Designing a minibinder against DELTA-thalatoxin-Avl1a-like

The target is the DELTA-thalatoxin-Avl1a-like protein from Polypteridae.

Target sequence: MAEQIFKLTDPSLDLAVENTSKSIDSNRNVTIQLLNCSSTFILRNPKYFCSSGFNITPPPSILPKETAAIMCFTKRKVVPRGCVGVLTYELAKGDEESTVSCLAIMFSNPYDYFLYNIWCAAGIIEPNQACDEVLFRQMYDEKGDNRFSRMKASDNMSIYNAKDVIIKAKISDKRNAVLKVEMLDRNSYS

Starting binder sequence: NEEEDEGLSPEERFDLAYERRLAEAYAKMQSMTPEEMKAYVNAEKDEYMREILQKYMEKLLNQ

This is the structural model for those sequences.
Amino acid sequence: MAEQIFKLTDPSLDLAVENTSKSIDSNRNVTIQLLNCSSTFILRNPKYFCSSGFNITPPPSILPKETAAIMCFTKRKVVPRGCVGVLTYELAKGDEESTVSCLAIMFSNPYDYFLYNIWCAAGIIEPNQACDEVLFRQMYDEKGDNRFSRMKASDNMSIYNAKDVIIKAKISDKRNAVLKVEMLDRNSYS
Amino acid sequence: NEEEDEGLSPEERFDLAYERRLAEAYAKMQSMTPEEMKAYVNAEKDEYMREILQKYMEKLLNQ
């Protein structure tokens, strides 16, 4: 599948995210707008695990410095299960450089809104942590874990401060959810 | 069949009906005794529905 990577300043990015989200033919889906705002790190070697649902627009294999991408997950049809999973990317200073750490993004757009809310989480994990059910459970269930920040769907962004980067994330409170994730370089000034 | 004006997809019809069934089940369970609730959940033939109702029953019984 052809990868589509946007410059951060591309005026078509927000509309592309909106149009992509609206186009998904399901009642539970997640469109991820991932902005790599770092001038230091590329993102590479994406992995994902879906507790329920599946990928329909894949993450690009490399997301260069100061670029953005769109990726989508959706529920399976005619099954009362939501769109729930975790995505990881390796951080590296360049394609020939060793992996420093991994970005982890958890999304949960559940089928049953009576019992469950829409959630996201984002943070930094060790490079040897697998992208699997265990990681998903940790990011969904564990409060106070110092590797990530969890947030219920809202207009507010969660903020996770790591050693080298800051991760901001928010997920909309909609059946066609948009999860916006920004990775920024750590700044010694506020 | 010639009726297609409001054109709900099969998935939309499934979700509408299923969500309605869940809401009805949840409402009924809130007024049941623990024994009634266990029988109600165990009688559900739909495997997915039974799993969902089992989790709701556990939530109610832990209150």

Every structure and every effect on binding described here is a computer prediction, not a measurement.

What happens when the binder's first helix changes from D to I at position 15? The modelled interface deteriorates sharply, and the starting design remains the incumbent. D15 hydrogen bonds to the target's N27 and Y111 and also rests against Y111. With isoleucine, the binder has no reliably predicted placement. A hydrocarbon side chain cannot form those bonds, which suggests that this spot needs a polar partner.

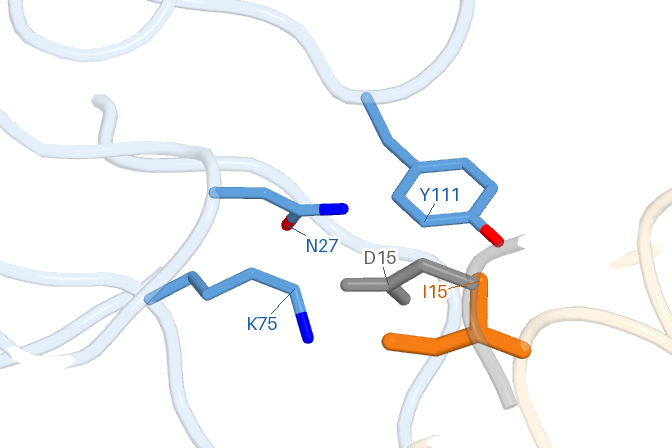
D to I at position 15 near target N27, K75 and Y111, with the old side chain gray, the new one orange and target residues blue. Each close-up shows one of several predicted models, with close polar atoms joined by dashes; the text goes by what most predictions agree on, which may be fewer bonds.

How does the binder fare with E to D at position 11, in the same helix? The modelled interface improves, and this design becomes the incumbent. E11 lies against the target's S26 and K77 and forms a salt bridge with K75. D11 gives up S26, keeps the K75 and K77 contacts, and adds a hydrogen bond to the backbone of target V78. The shorter side chain probably holds the same negative charge in a better place. The gain comes even though binder E12 now sits near the like-charged target D25.

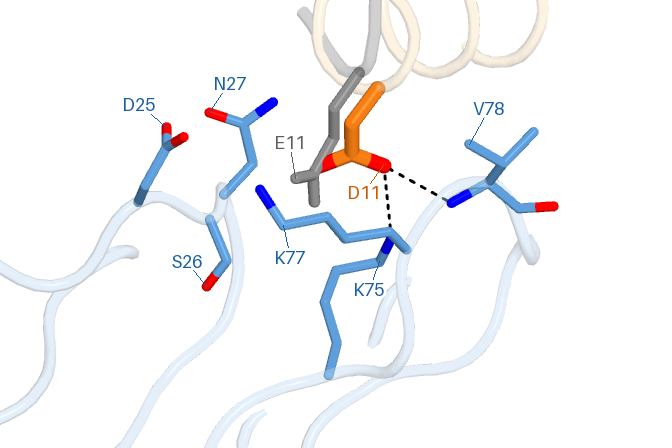
E to D at position 11, with target D25, S26, N27, K75, K77 and V78.

What follows from Y to L at position 18, also in the first helix? There is a large deterioration in the modelled interface, so the incumbent stays. Leucine touches the target's P80 and Y111, as tyrosine does, but the binder shifts. Its D11 loses the salt bridge to target K75 and the hydrogen bond to V78, and its F14 leaves target V79. New contacts, including backbone hydrogen bonds from binder positions 15 and 19 to target Y111, do not compensate. The broad tyrosine ring may set the helix at the spacing its neighbours need.

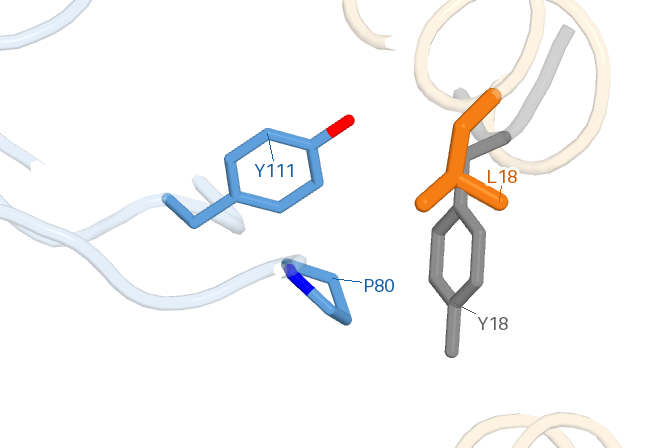
Y to L at position 18, with target P80 and Y111.

What does K to P at position 45, in a binder loop, do? The modelled interface deteriorates, and the change is dropped. Neither residue makes a lasting contact with the target, yet contacts move elsewhere. Binder Y26 loses its hold on target D112, and binder E19 stops resting on Y111. Meanwhile binder Y56 bonds to D112, and binder K55 and K59 reach the target's L115 and F114. Proline restricts the backbone, so it may alter how the adjoining helices sit.

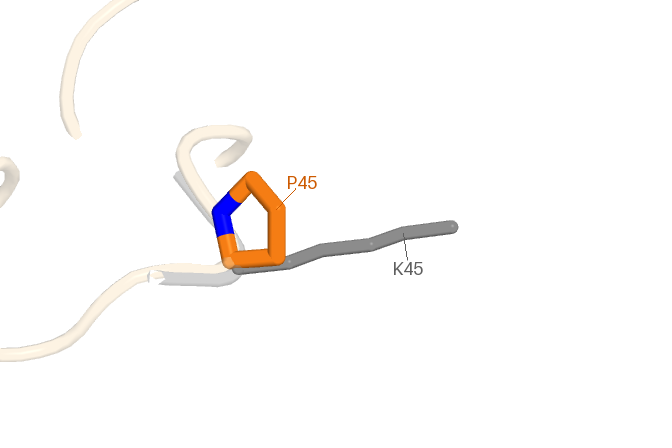
K to P at position 45, with no target residue close enough to draw.

What about Y to I at position 48, in the binder's third helix? The modelled interface is essentially unchanged, and the incumbent keeps its place. Y48 lies across the target's V79, P80 and R81, while isoleucine reaches only P80 and R81. A smaller hydrophobic side chain appears to be enough here.

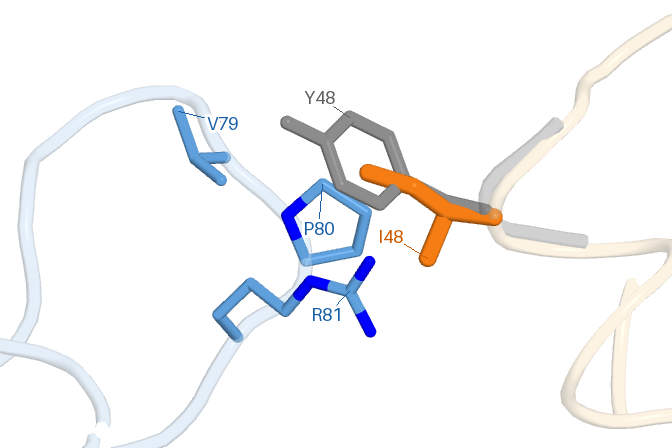
Y to I at position 48, with target V79, P80 and R81.

How does E to R at position 51, a turn further along, work out? It makes the modelled interface deteriorate and is not kept. E51 forms a salt bridge with target R81, whereas arginine finds no stable partner. Elsewhere, binder Y56 replaces Y26 against target D112, and binder S9 gains a hydrogen bond to target D25. Placing a positive charge near R81 is a plausible cause, though this trial cannot separate repulsion from loss of the bridge.

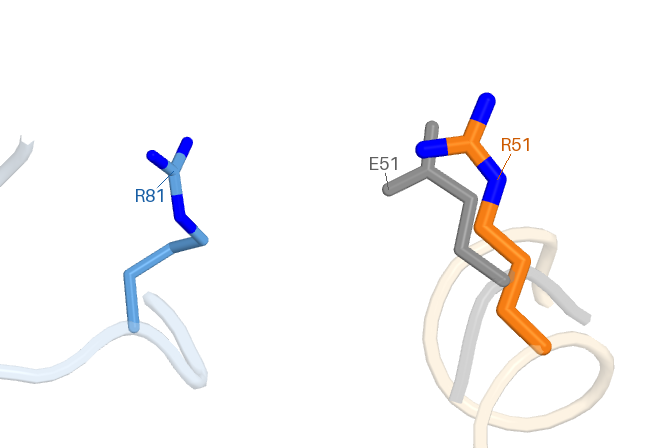
E to R at position 51, with target R81.

What is the effect of P to A at position 10, in the binder's first helix? The modelled interface holds level, leaving the incumbent in place. Proline only grazes target V78, and alanine makes no persistent contact. That glancing touch seems to contribute little.

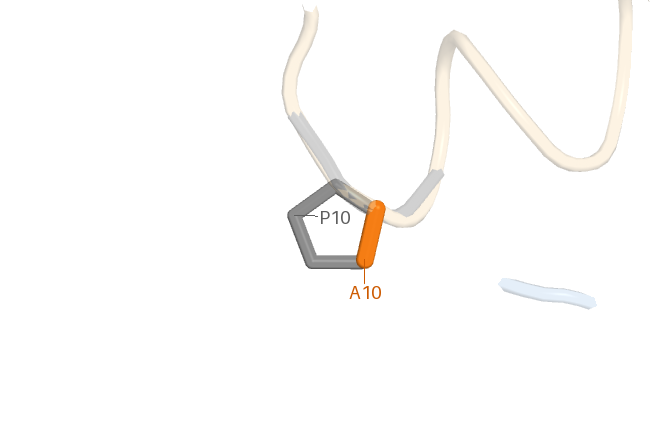
P to A at position 10, with no target residue close enough to draw.

And F to K at position 14, in that same helix? The modelled interface deteriorates severely, and the change is discarded. F14 covers the target's V78, V79 and P80, a hydrophobic stretch of loop. With lysine, the prediction no longer settles on a dependable binding position. A flexible, charged side chain is probably a poor cover for this nonpolar surface, especially with the target's positive K77 and R81 flanking it in the sequence.

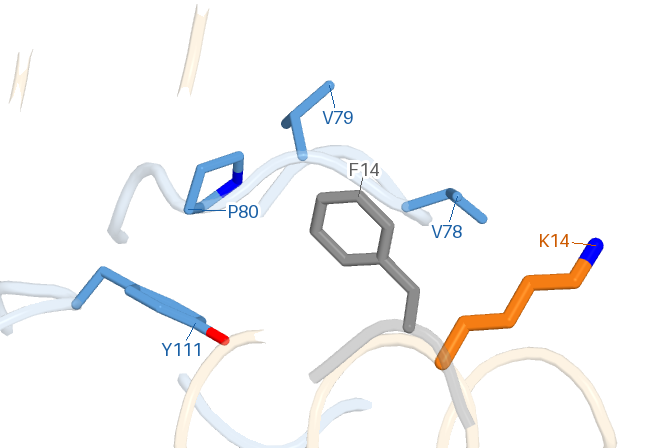
F to K at position 14, with target V78, V79, P80 and Y111.

What comes of I to Y at position 52, in the binder's third helix? The modelled interface improves greatly, and this design takes over as the incumbent, carrying D11 with it. Isoleucine only brushes the target's D112 and L115. Tyrosine sits against both and against target Y111, and it hydrogen bonds to R81 and the backbone of P80. Its length and polar tip probably let it fill an underused space while tying together two separate loop segments of the target.

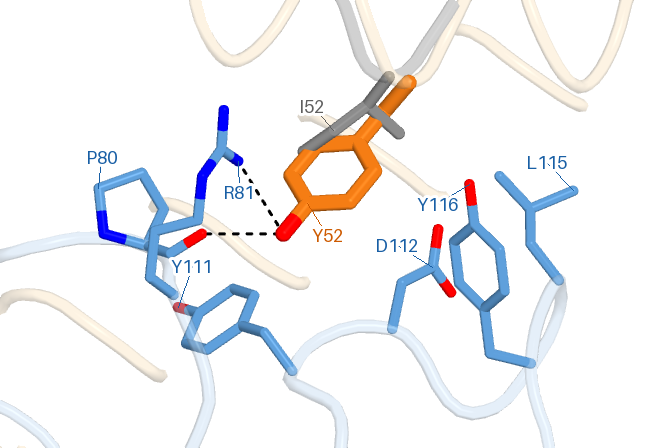
I to Y at position 52, with target P80, R81, Y111, D112, L115 and Y116.

Where does K to A at position 28, in the binder's first helix, lead? The modelled interface stays much as it is, and so does the incumbent. Neither lysine nor alanine has a regular partner on the target, so the lost charge seems unimportant to the predicted binding.

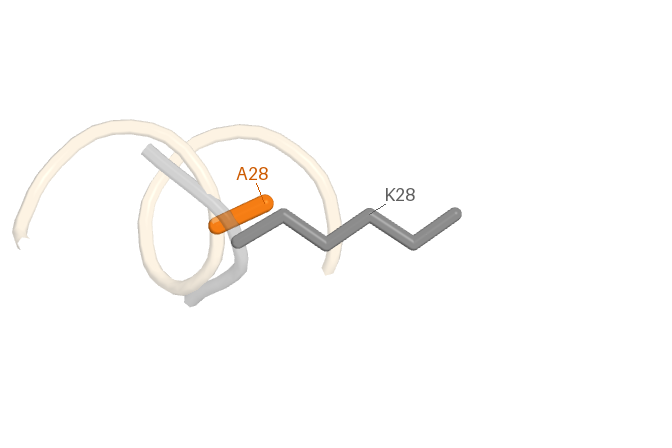
K to A at position 28, with no target residue close enough to draw.

How does the binder respond to F to Y at position 14? The modelled interface shows no real change, and F14 is retained. Tyrosine covers the target's V78, V79 and P80 just as phenylalanine does. Set beside the lysine result, this suggests that the ring does the work and that an added hydroxyl is merely tolerated.

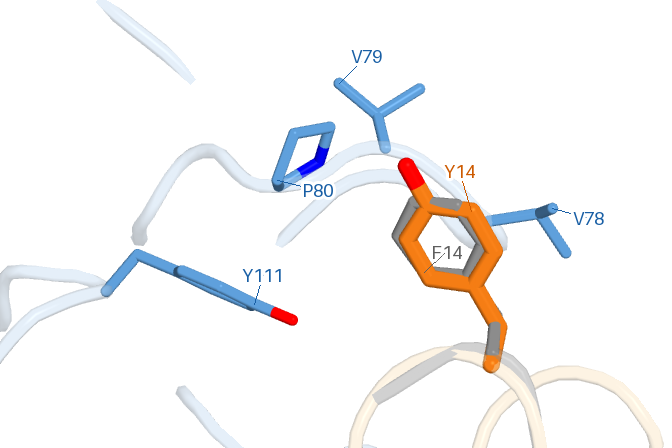
F to Y at position 14, with target V78, V79, P80 and Y111.

What happens with E to L at binder position 51? The modelled interface is about the same, so the incumbent stands. The salt bridge to target R81 disappears, and leucine makes no lasting contact in its place. The bridge therefore looks dispensable, and the earlier setback with arginine more likely reflects its positive charge. The comparison is imperfect, because binder Y52 now also bonds to R81 and could be cushioning the loss.

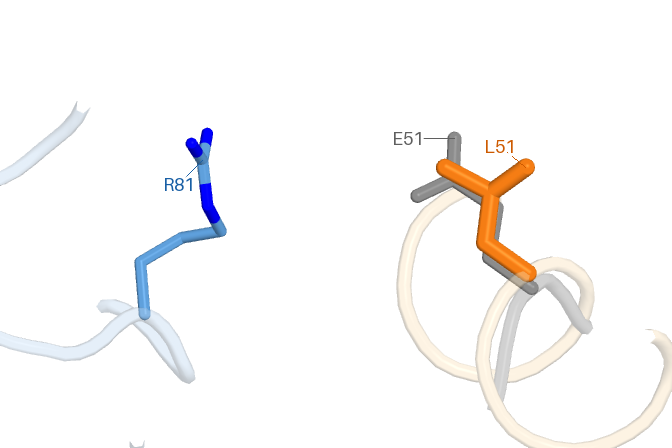
E to L at position 51, with target R81.

What about N to A at position 42, in the binder's second helix? The modelled interface neither improves nor deteriorates appreciably, and the change is left behind. The position has no sustained contact with the target before or after, so there is apparently little for the asparagine to contribute.

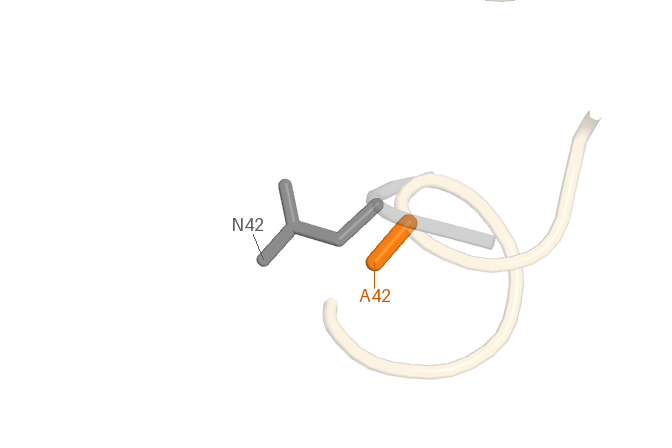
N to A at position 42, with no target residue close enough to draw.

How does P to A at position 34, in that same helix, turn out? It leaves the modelled interface roughly level, and the incumbent continues. Neither side chain engages the target. Alanine allows the backbone more freedom than proline, but that has no evident consequence here.

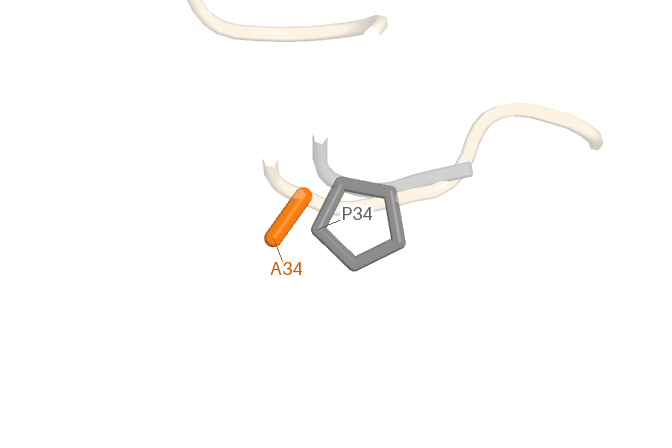
P to A at position 34, with no target residue close enough to draw.

What results from E to R at position 24, in the binder's first helix? The modelled interface hardly moves, and E24 stays. Neither residue keeps in contact with the target. The same charge reversal is costly at position 51, near target R81, so the effect of a charge seems to depend on its surroundings.

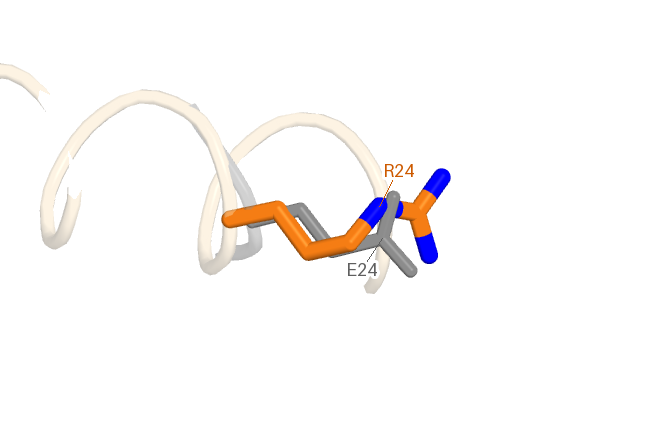
E to R at position 24, with no target residue close enough to draw.

What does F to V at binder position 14 bring? The modelled interface deteriorates, and the incumbent is kept. Valine reaches only the target's V78, leaving the V79 and P80 contacts behind. Binder D11 also loses its salt bridge to target K75 and its hydrogen bond to V78, though it now rests on V78. Binder D15 trades its hydrogen bond to target Y111 for one involving the backbone, and binder Y52 settles against P80. Together with the lysine and tyrosine trials, this suggests that being hydrophobic is not enough: the position needs the breadth of a ring.

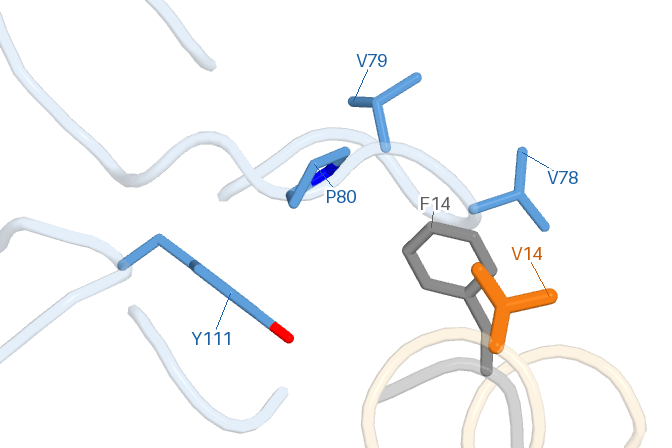
F to V at position 14, with target V78, V79, P80 and Y111.

The best design overall combines E to D at position 11 with I to Y at position 52. Its modelled interface is confidently predicted and greatly improved over the start.

Final binder sequence: NEEEDEGLSPDERFDLAYERRLAEAYAKMQSMTPEEMKAYVNAEKDEYMREYLQKYMEKLLNQ

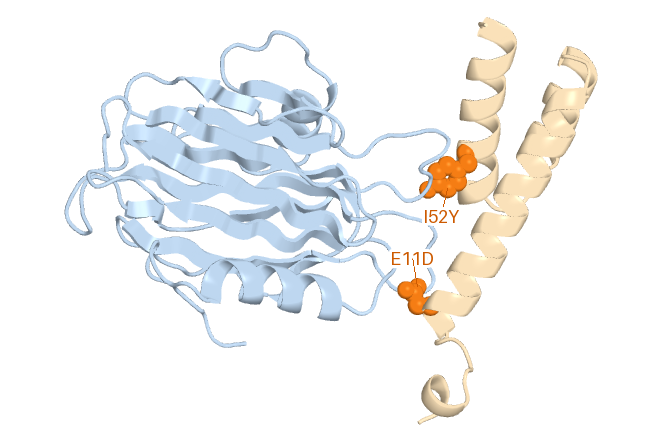
The whole final complex, with the target pale blue, the binder pale orange and the side chains that differ from the start as orange spheres.

The predictions favor a binder that meets this target's loops with aromatic rings and well-placed acidic groups. On the first helix, they favor F or Y at position 14 over the target's V78, V79 and P80, and Y at position 18 against P80 and Y111. They favor D at position 11, reaching target K75 and the V78 backbone, and D at position 15, which bonds to the target's N27 and Y111 and, in the final design, K75. On the third helix, they favor Y at position 52, linking the target's P80 and R81 to its Y111, D112 and L115.

Binder position 48 accepts Y or I, and position 51 accepts E or L. Binder E19 pairs with target R28, and binder Y26 and Y56 cover the target's F114 and L115, but no trial changes these three, so their importance is untested. The changes at binder positions 10, 24, 28, 34 and 42 make little difference. What the predictions argue against is isoleucine in the polar site at binder position 15, lysine or valine at 14, leucine in place of the ring at 18, arginine at 51 near target R81, and proline in the loop at 45.